Side-chain replacements in a nanobody against nucleoside 2-deoxyribosyltransferase

The target was nucleoside 2-deoxyribosyltransferase from Nitrobacteraceae.

Target sequence: MSSAVSLRHDDLPTADHFAAKRVVVCGSMAFAAQIRMIKDQLDTLNVRAVVPDDVDGDLKLYDTGSYLAFKKAVSVAHINKIKDPRTYAVLVANFDKNGIYGYVGANTFAEISVAFSSRKKIFLLSEIPPQYADELTAWGAIALNGDIPRLVRMYEQSCRHATAQLRFPQF

Starting nanobody, numbered sequentially along the chain: EVKLVESGGGLVQPGGSLRLSCAASGSISSRSNMGWYRQTPGKQRDLVADIIIGRLKLYGDSVKGRFTISRDNTKNTVYLQMNSLKPEDTAVYYCYGNSGRLGEYWGQGTQVTVSS

Folding the sequences together gives this model.
Amino acid sequence: MSSAVSLRHDDLPTADHFAAKRVVVCGSMAFAAQIRMIKDQLDTLNVRAVVPDDVDGDLKLYDTGSYLAFKKAVSVAHINKIKDPRTYAVLVANFDKNGIYGYVGANTFAEISVAFSSRKKIFLLSEIPPQYADELTAWGAIALNGDIPRLVRMYEQSCRHATAQLRFPQF
Amino acid sequence: EVKLVESGGGLVQPGGSLRLSCAASGSISSRSNMGWYRQTPGKQRDLVADIIIGRLKLYGDSVKGRFTISRDNTKNTVYLQMNSLKPEDTAVYYCYGNSGRLGEYWGQGTQVTVSS
């Protein structure tokens, strides 16, 4: 006899759930407060945003015996967020730092490289910094210069296109 | 050299309002990030509000809807309008700026006290 199991269907994806995209925010911990506020603003604009675990304050869940083990675990978590199939884009919170407008450090550039390799859109919150300018330009990075509405429009288009693919597949 | 001079702090009753001003006495880019931090005794400075990239306004959760940051680039001045003040808003408020060319710069702070 099959059991009449009342499974919770909230765990099953819907067409809207499959069409849902997200933006992964990357940036320096020096600007964790600003990154959290950017996530809150994107949430208000109905852009699904994910921030690094160390911005969310859940770092005490990492059982690390050293700084290097901690650094590796945080890096892997960030990379996995970027590679996730639900990720439409990264938003790089490249604030001014170290005498550079739109500063991008080596760790953040490594994450951008993962986004590029994973065919994700690359948004820079600010401008393209002189470091890595050739790579960022060639990889199609979009310098928002604070134009969050542009990101929102592109995100919404991406969500609508994904929904149309589920309903009207291209040949 | 850039100097930041805060004004507008003081004693106010709960529910009251204050407007902080921060004038920059030097050449700063309209692109510079400028904002306000606050510090209570024994705690770290908390970001209250920030204007980044010269245009994007950010607010801390505890002040969202009550505080408004604005910037007048012709006067090189940033403002913090604080409405519906609560005792937990009592702190030293620091004007803050950050630019790629000049690095970080801070004001001396202005005391805001919200008490009956």

All structures and binding outcomes here were computed, and none was measured.

The first mutant combined N33E in the nanobody's CDR1 loop with Y59H in CDR2. N33 had grazed target F95, and Y59 had grazed target M37. Our model suggested that the pair enhanced recognition of the target, and this mutant became the parent sequence. E33 hydrogen-bonded to target Q34, which lost its contacts with binder D50 and L58, while H59 still only brushed M37. The longer glutamate may have reached Q34 more comfortably, though either replacement could have been responsible.

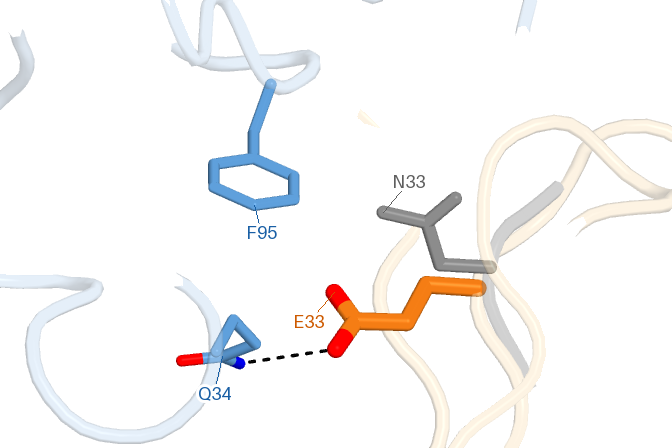
N33E with target Q34 and F95, showing the old side chain in gray, the new one in orange and target residues in blue. Only one of the repeated predictions is pictured each time, with dashes for its possible hydrogen bonds; some don't hold up in repeat predictions, and the text doesn't count them.

Next came R31F in CDR1 and L58Q in CDR2. R31 had formed a salt bridge with target D96, hydrogen-bonded to S126 and rested against Y101, while L58 had packed against target M37 and I38. The pair seemed highly unfavorable to predicted binding and was dropped. No reliable complex emerged. Phenylalanine cannot form a salt bridge and glutamine is a polar partner for a greasy patch, so both were plausible causes.

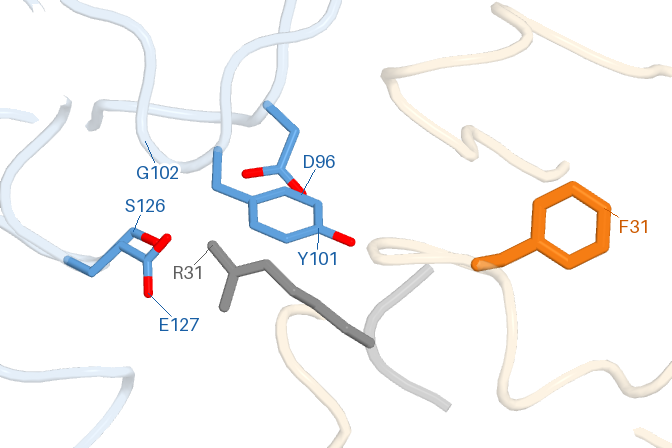
R31F laid onto the parent's pose, with target D96, Y101, G102, S126 and E127.

In CDR3, N98D was paired with R101L. Binder N98 and R101 had only skimmed target F31 and G99, respectively. Predicted affinity fell far below that of the parent sequence, which was kept. D98 found no consistent partner, and L101 packed against G99. The contacts did not explain so large a loss, although the loop's added negative charge near target D96 may have mattered.

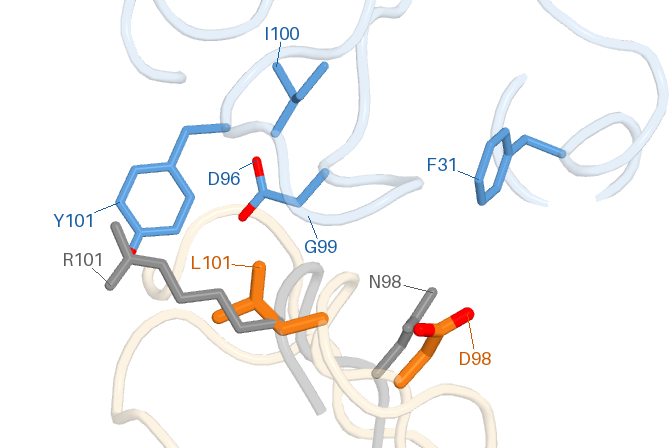
R101L and N98D with target F31, D96, G99, I100 and Y101.

L58S was tested alone, changing the leucine that lay against M37 and I38 on a target helix. Modelled binding worsened sharply, so leucine stayed. The mutant could not be placed on the target with confidence. Serine is small and polar, and probably left this hydrophobic surface uncovered.

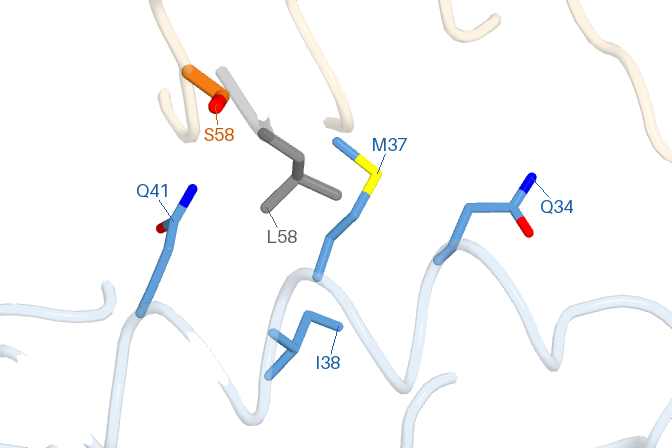
L58S with target Q34, M37, I38 and Q41.

D50E lengthened a CDR2 side chain that made only marginal contact with target Q34. The model suggested that this hindered recognition, and it was not kept. E50 hydrogen-bonded to Q34, but binder E33 lost its own bond there and instead bonded to the backbone of target D96, close to that residue's negative charge. The new hydrogen bond apparently came at the price of pushing a neighbor toward a like charge.

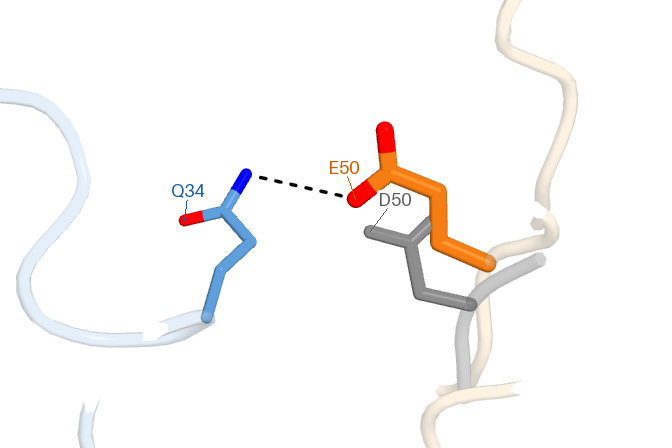
D50E with target Q34.

Another mutant joined E33Q to R55S in CDR2. E33 had hydrogen-bonded to target Q34, and R55 to the backbone of target N145. The replacements seemed inconsequential for predicted binding, and the parent sequence remained. Q33 only brushed target F31 and Q34, and S55 had no lasting contact, but binder D50 and L58 regained their contacts with Q34. Neither lost bond appeared essential, perhaps because these neighbors compensated.

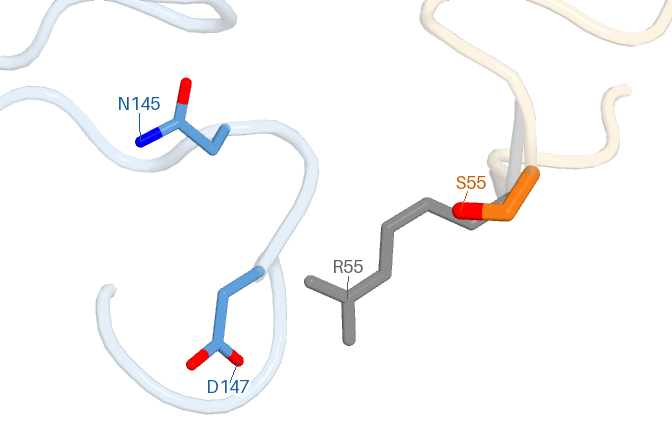
R55S with target N145 and D147.

G100H added a side chain in CDR3, where glycine had made just a backbone-to-backbone hydrogen bond with target G99. Predicted affinity improved, and the mutant became the parent sequence. H100 kept that bond and packed against target D96, G99, I100 and Y101. Binder N98 also gained a hydrogen bond to the backbone of target D96, and the backbone of binder K57 gained one to target Q41. The ring probably filled space along the target loop that glycine had left empty.

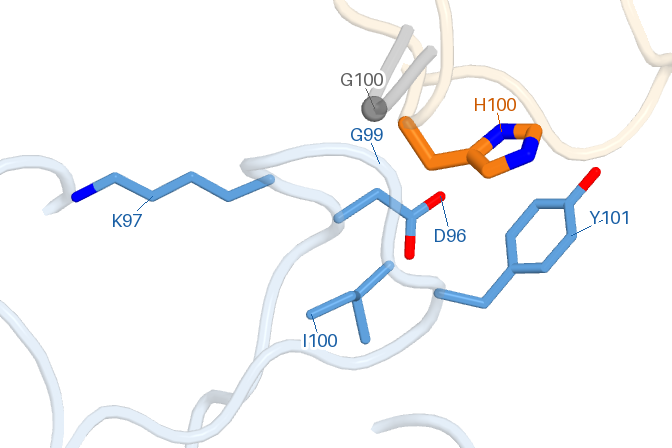
G100H with target D96, K97, G99, I100 and Y101.

I53N in CDR2 was then combined with E104K in CDR3. I53 had packed against target L125, S126 and N145, whereas E104 had no regular partner. Computed binding became much worse, and the mutant was set aside. The prediction gave no dependable arrangement of the two proteins. Losing isoleucine's nonpolar packing was a plausible cause, but this mutant could not separate it from the charge reversal.

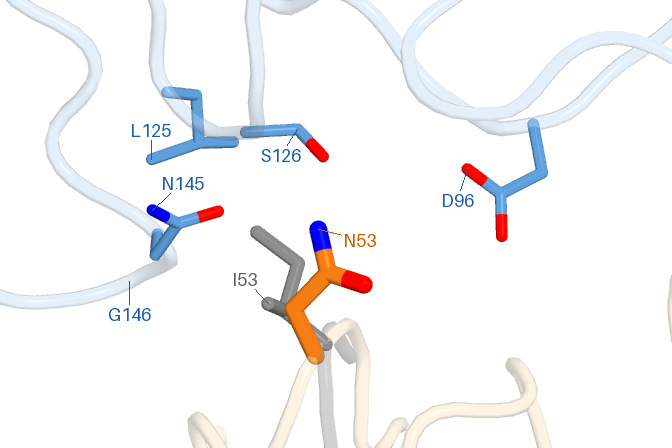
I53N laid onto the parent's pose, with target D96, L125, S126, N145 and G146.

I53N was also paired with H59Y, which restored the starting tyrosine. I53 had covered target L125, S126 and N145, and H59 had lightly touched target M37. Our model suggested that the pair hindered recognition, so the parent sequence stood. N53 hydrogen-bonded to S126 and packed against S126, N145 and G146, but not L125, while Y59 only grazed M37. Binder R55 lost its bond to N145. The new polar contact seemingly did not repay what was lost.

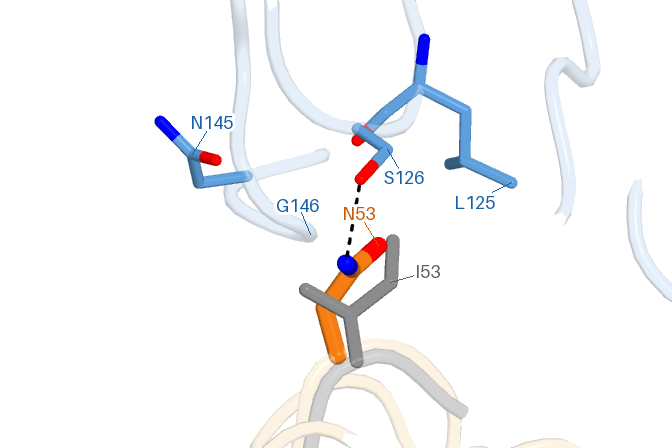
I53N with target L125, S126, N145 and G146.

H59Y and H100G together reversed two earlier replacements. H59 had skimmed target M37, and H100 had lain against target D96, G99, I100 and Y101. The combination seemed unfavorable to predicted binding and was discarded. Y59 made the same faint contact, and G100 retained only the backbone bond to G99. Given the result of G100H alone, losing the ring's packing was the likelier reason.

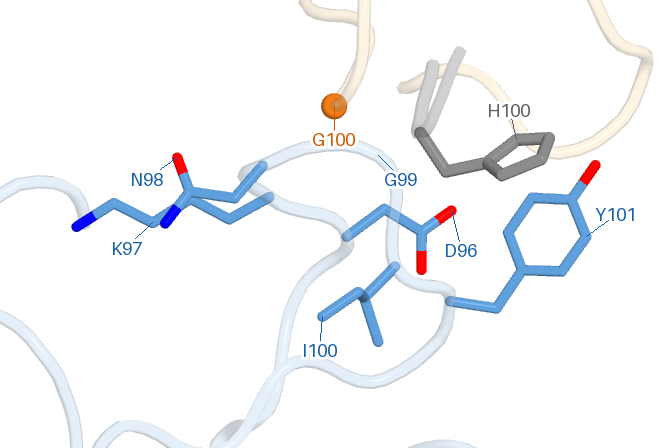
H100G with target D96, K97, N98, G99, I100 and Y101.

Two CDR2 leucines changed in L56W and L58E. L56 had packed against target I148, and L58 against target M37 and I38. Predicted affinity was greatly diminished, and both leucines were kept. No trustworthy binding pose was found. Tryptophan may have been too bulky, but a charge against the hydrophobic helix face could have sufficed, consistent with the other polar replacements of L58.

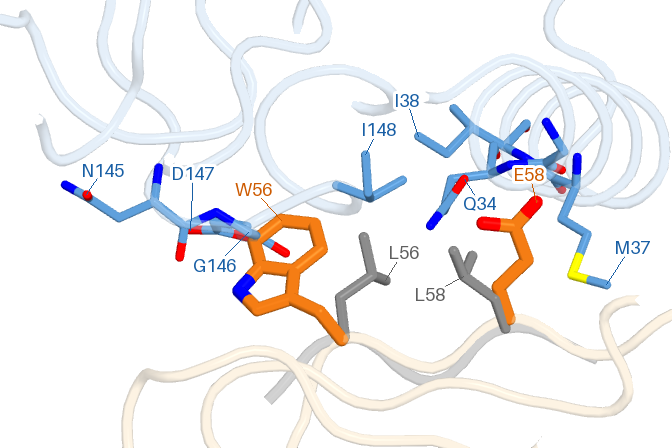
L56W and L58E laid onto the parent's pose, with target A33, Q34, M37, I38, N145, G146, D147 and I148.

D50N was tried with S99K in CDR3. D50 had just reached target Q34, and S99 had no stable contact. Modelled binding worsened greatly, leaving the parent sequence unchanged. N50 and K99 engaged the target no more than their predecessors, but binder K57 and N98 lost their hydrogen bonds to target Q41 and D96. The nanobody may have shifted, though the contacts left the size of the loss unexplained.

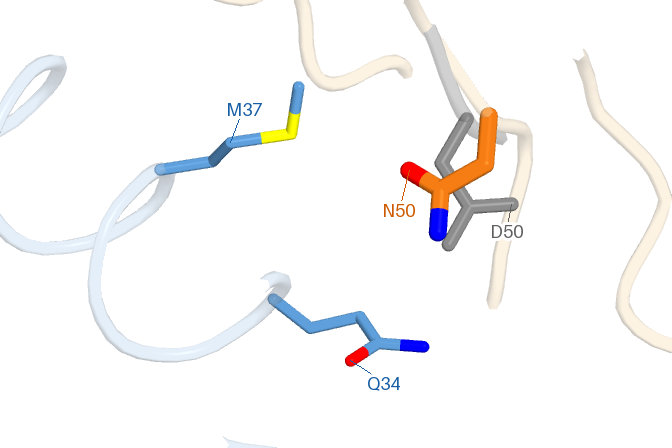
D50N with target Q34 and M37.

R31T and D50H followed. R31 had engaged target D96, Y101 and S126, while D50 had grazed target Q34. The model suggested that the pair severely hindered recognition, and neither was kept. The complex was too uncertain to interpret. Threonine lacks arginine's reach and charge, and histidine may have crowded Q34, but their effects were not separated.

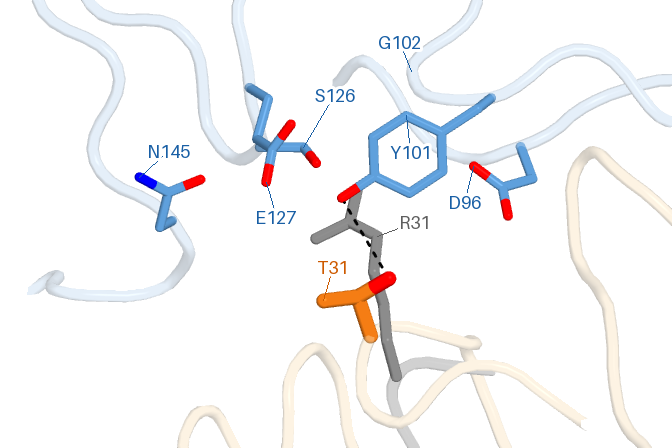
R31T with target D96, Y101, G102, S126, E127 and N145.

Within CDR3, H100G was paired with L102V. H100 had packed along the target's D96–Y101 loop, and L102 had no persistent contact. The pair seemed unfavorable to predicted binding and was not adopted. G100 made backbone hydrogen bonds with target N98 and G99, V102 found no steady partner, and binder N98 lost its bond to target D96. An extra backbone bond apparently could not substitute for histidine's packing.

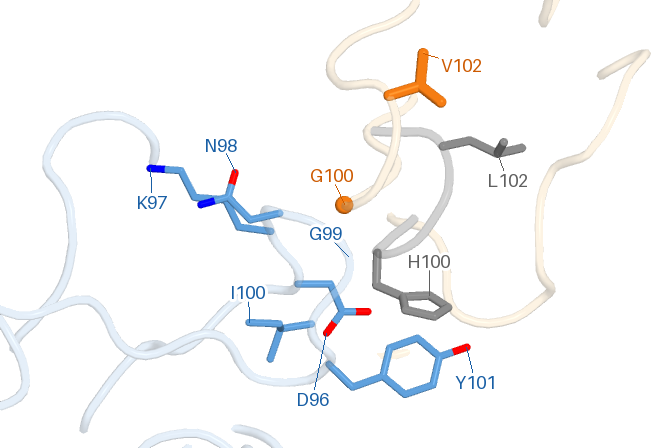
H100G and L102V with target D96, K97, N98, G99, I100 and Y101.

I53N was then made alone, removing the isoleucine that rested on target L125, S126 and N145. Predicted affinity dropped far below that of the parent sequence, so isoleucine stayed. No convincing pose emerged. This replacement could therefore account for the loss seen earlier with E104K, and all three mutants carrying it pointed to a need for nonpolar packing here. Why the loss was milder alongside H59Y was unclear.

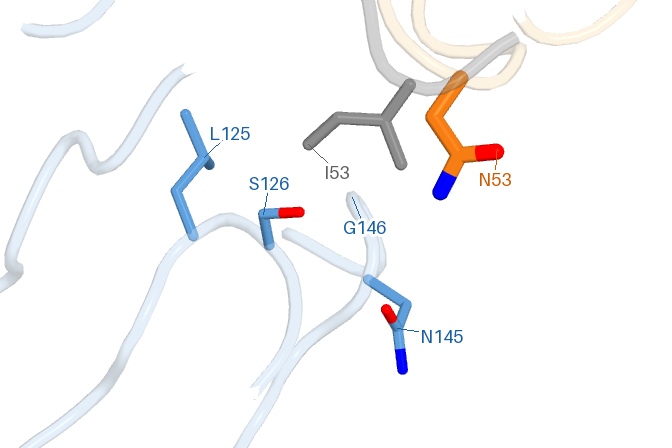
I53N laid onto the parent's pose, with target L125, S126, N145 and G146.

I52F in CDR2 was combined with E104K. I52 had packed against target F95, and E104 had no regular partner. Computed binding improved, and both replacements were carried forward. F52 packed against target F95, D96, L125 and S126, and K104 hydrogen-bonded to the backbone of target A30. Binder L56 moved from target I148 to L125, which I53 no longer touched. The aromatic ring probably bridged two target loops while lysine added a polar contact, but neither was tested alone.

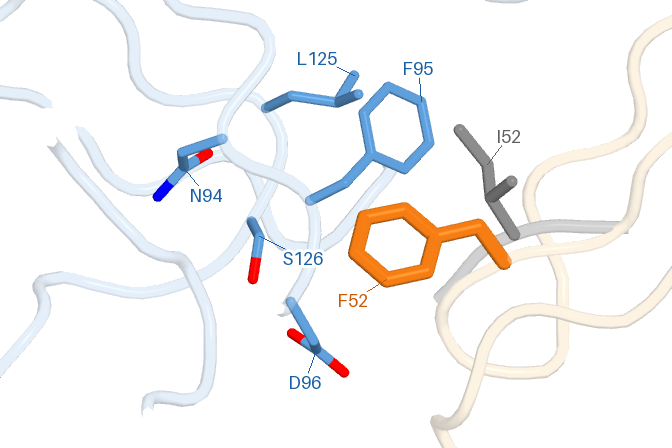
I52F with target N94, F95, D96, L125 and S126.

That mutant was the best overall, carrying N33E, I52F, Y59H, G100H and E104K. It was predicted to bind far better than the starting nanobody, with a confidently modelled interface.

Final sequence: EVKLVESGGGLVQPGGSLRLSCAASGSISSRSEMGWYRQTPGKQRDLVADIFIGRLKLHGDSVKGRFTISRDNTKNTVYLQMNSLKPEDTAVYYCYGNSHRLGKYWGQGTQVTVSS

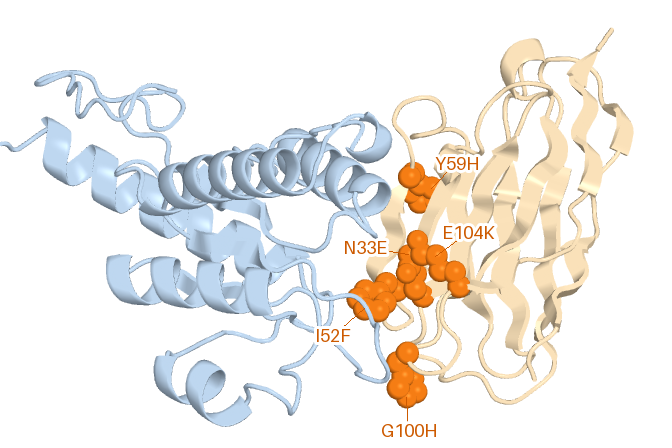
The whole final complex, with the target in pale blue, the binder in pale orange and side chains that differ from the start as orange spheres.

For this target, the predictions favored hydrophobic side chains at binder positions 58 and 53: leucine against target M37 and I38, and isoleucine against S126 and N145. Framework L47, never varied, also covered the target helix at A33, Q34 and M37. Histidine was favored over glycine at binder position 100, filling space along the target's D96–Y101 loop. On evidence from paired replacements only, the predictions also favored an aromatic ring at 52 beside target F95 and L125, and arginine at 31, which in the final complex formed salt bridges with target D96 and E127. Binder E33, H59 and K104 belonged to improved mutants without being shown to be necessary.

The predictions argued against polar residues at binder positions 53 and 58, and against replacing D50, where every mutant fared worse. They also cautioned against gaining a hydrogen bond at the expense of packing, or by pushing an acidic side chain toward target D96.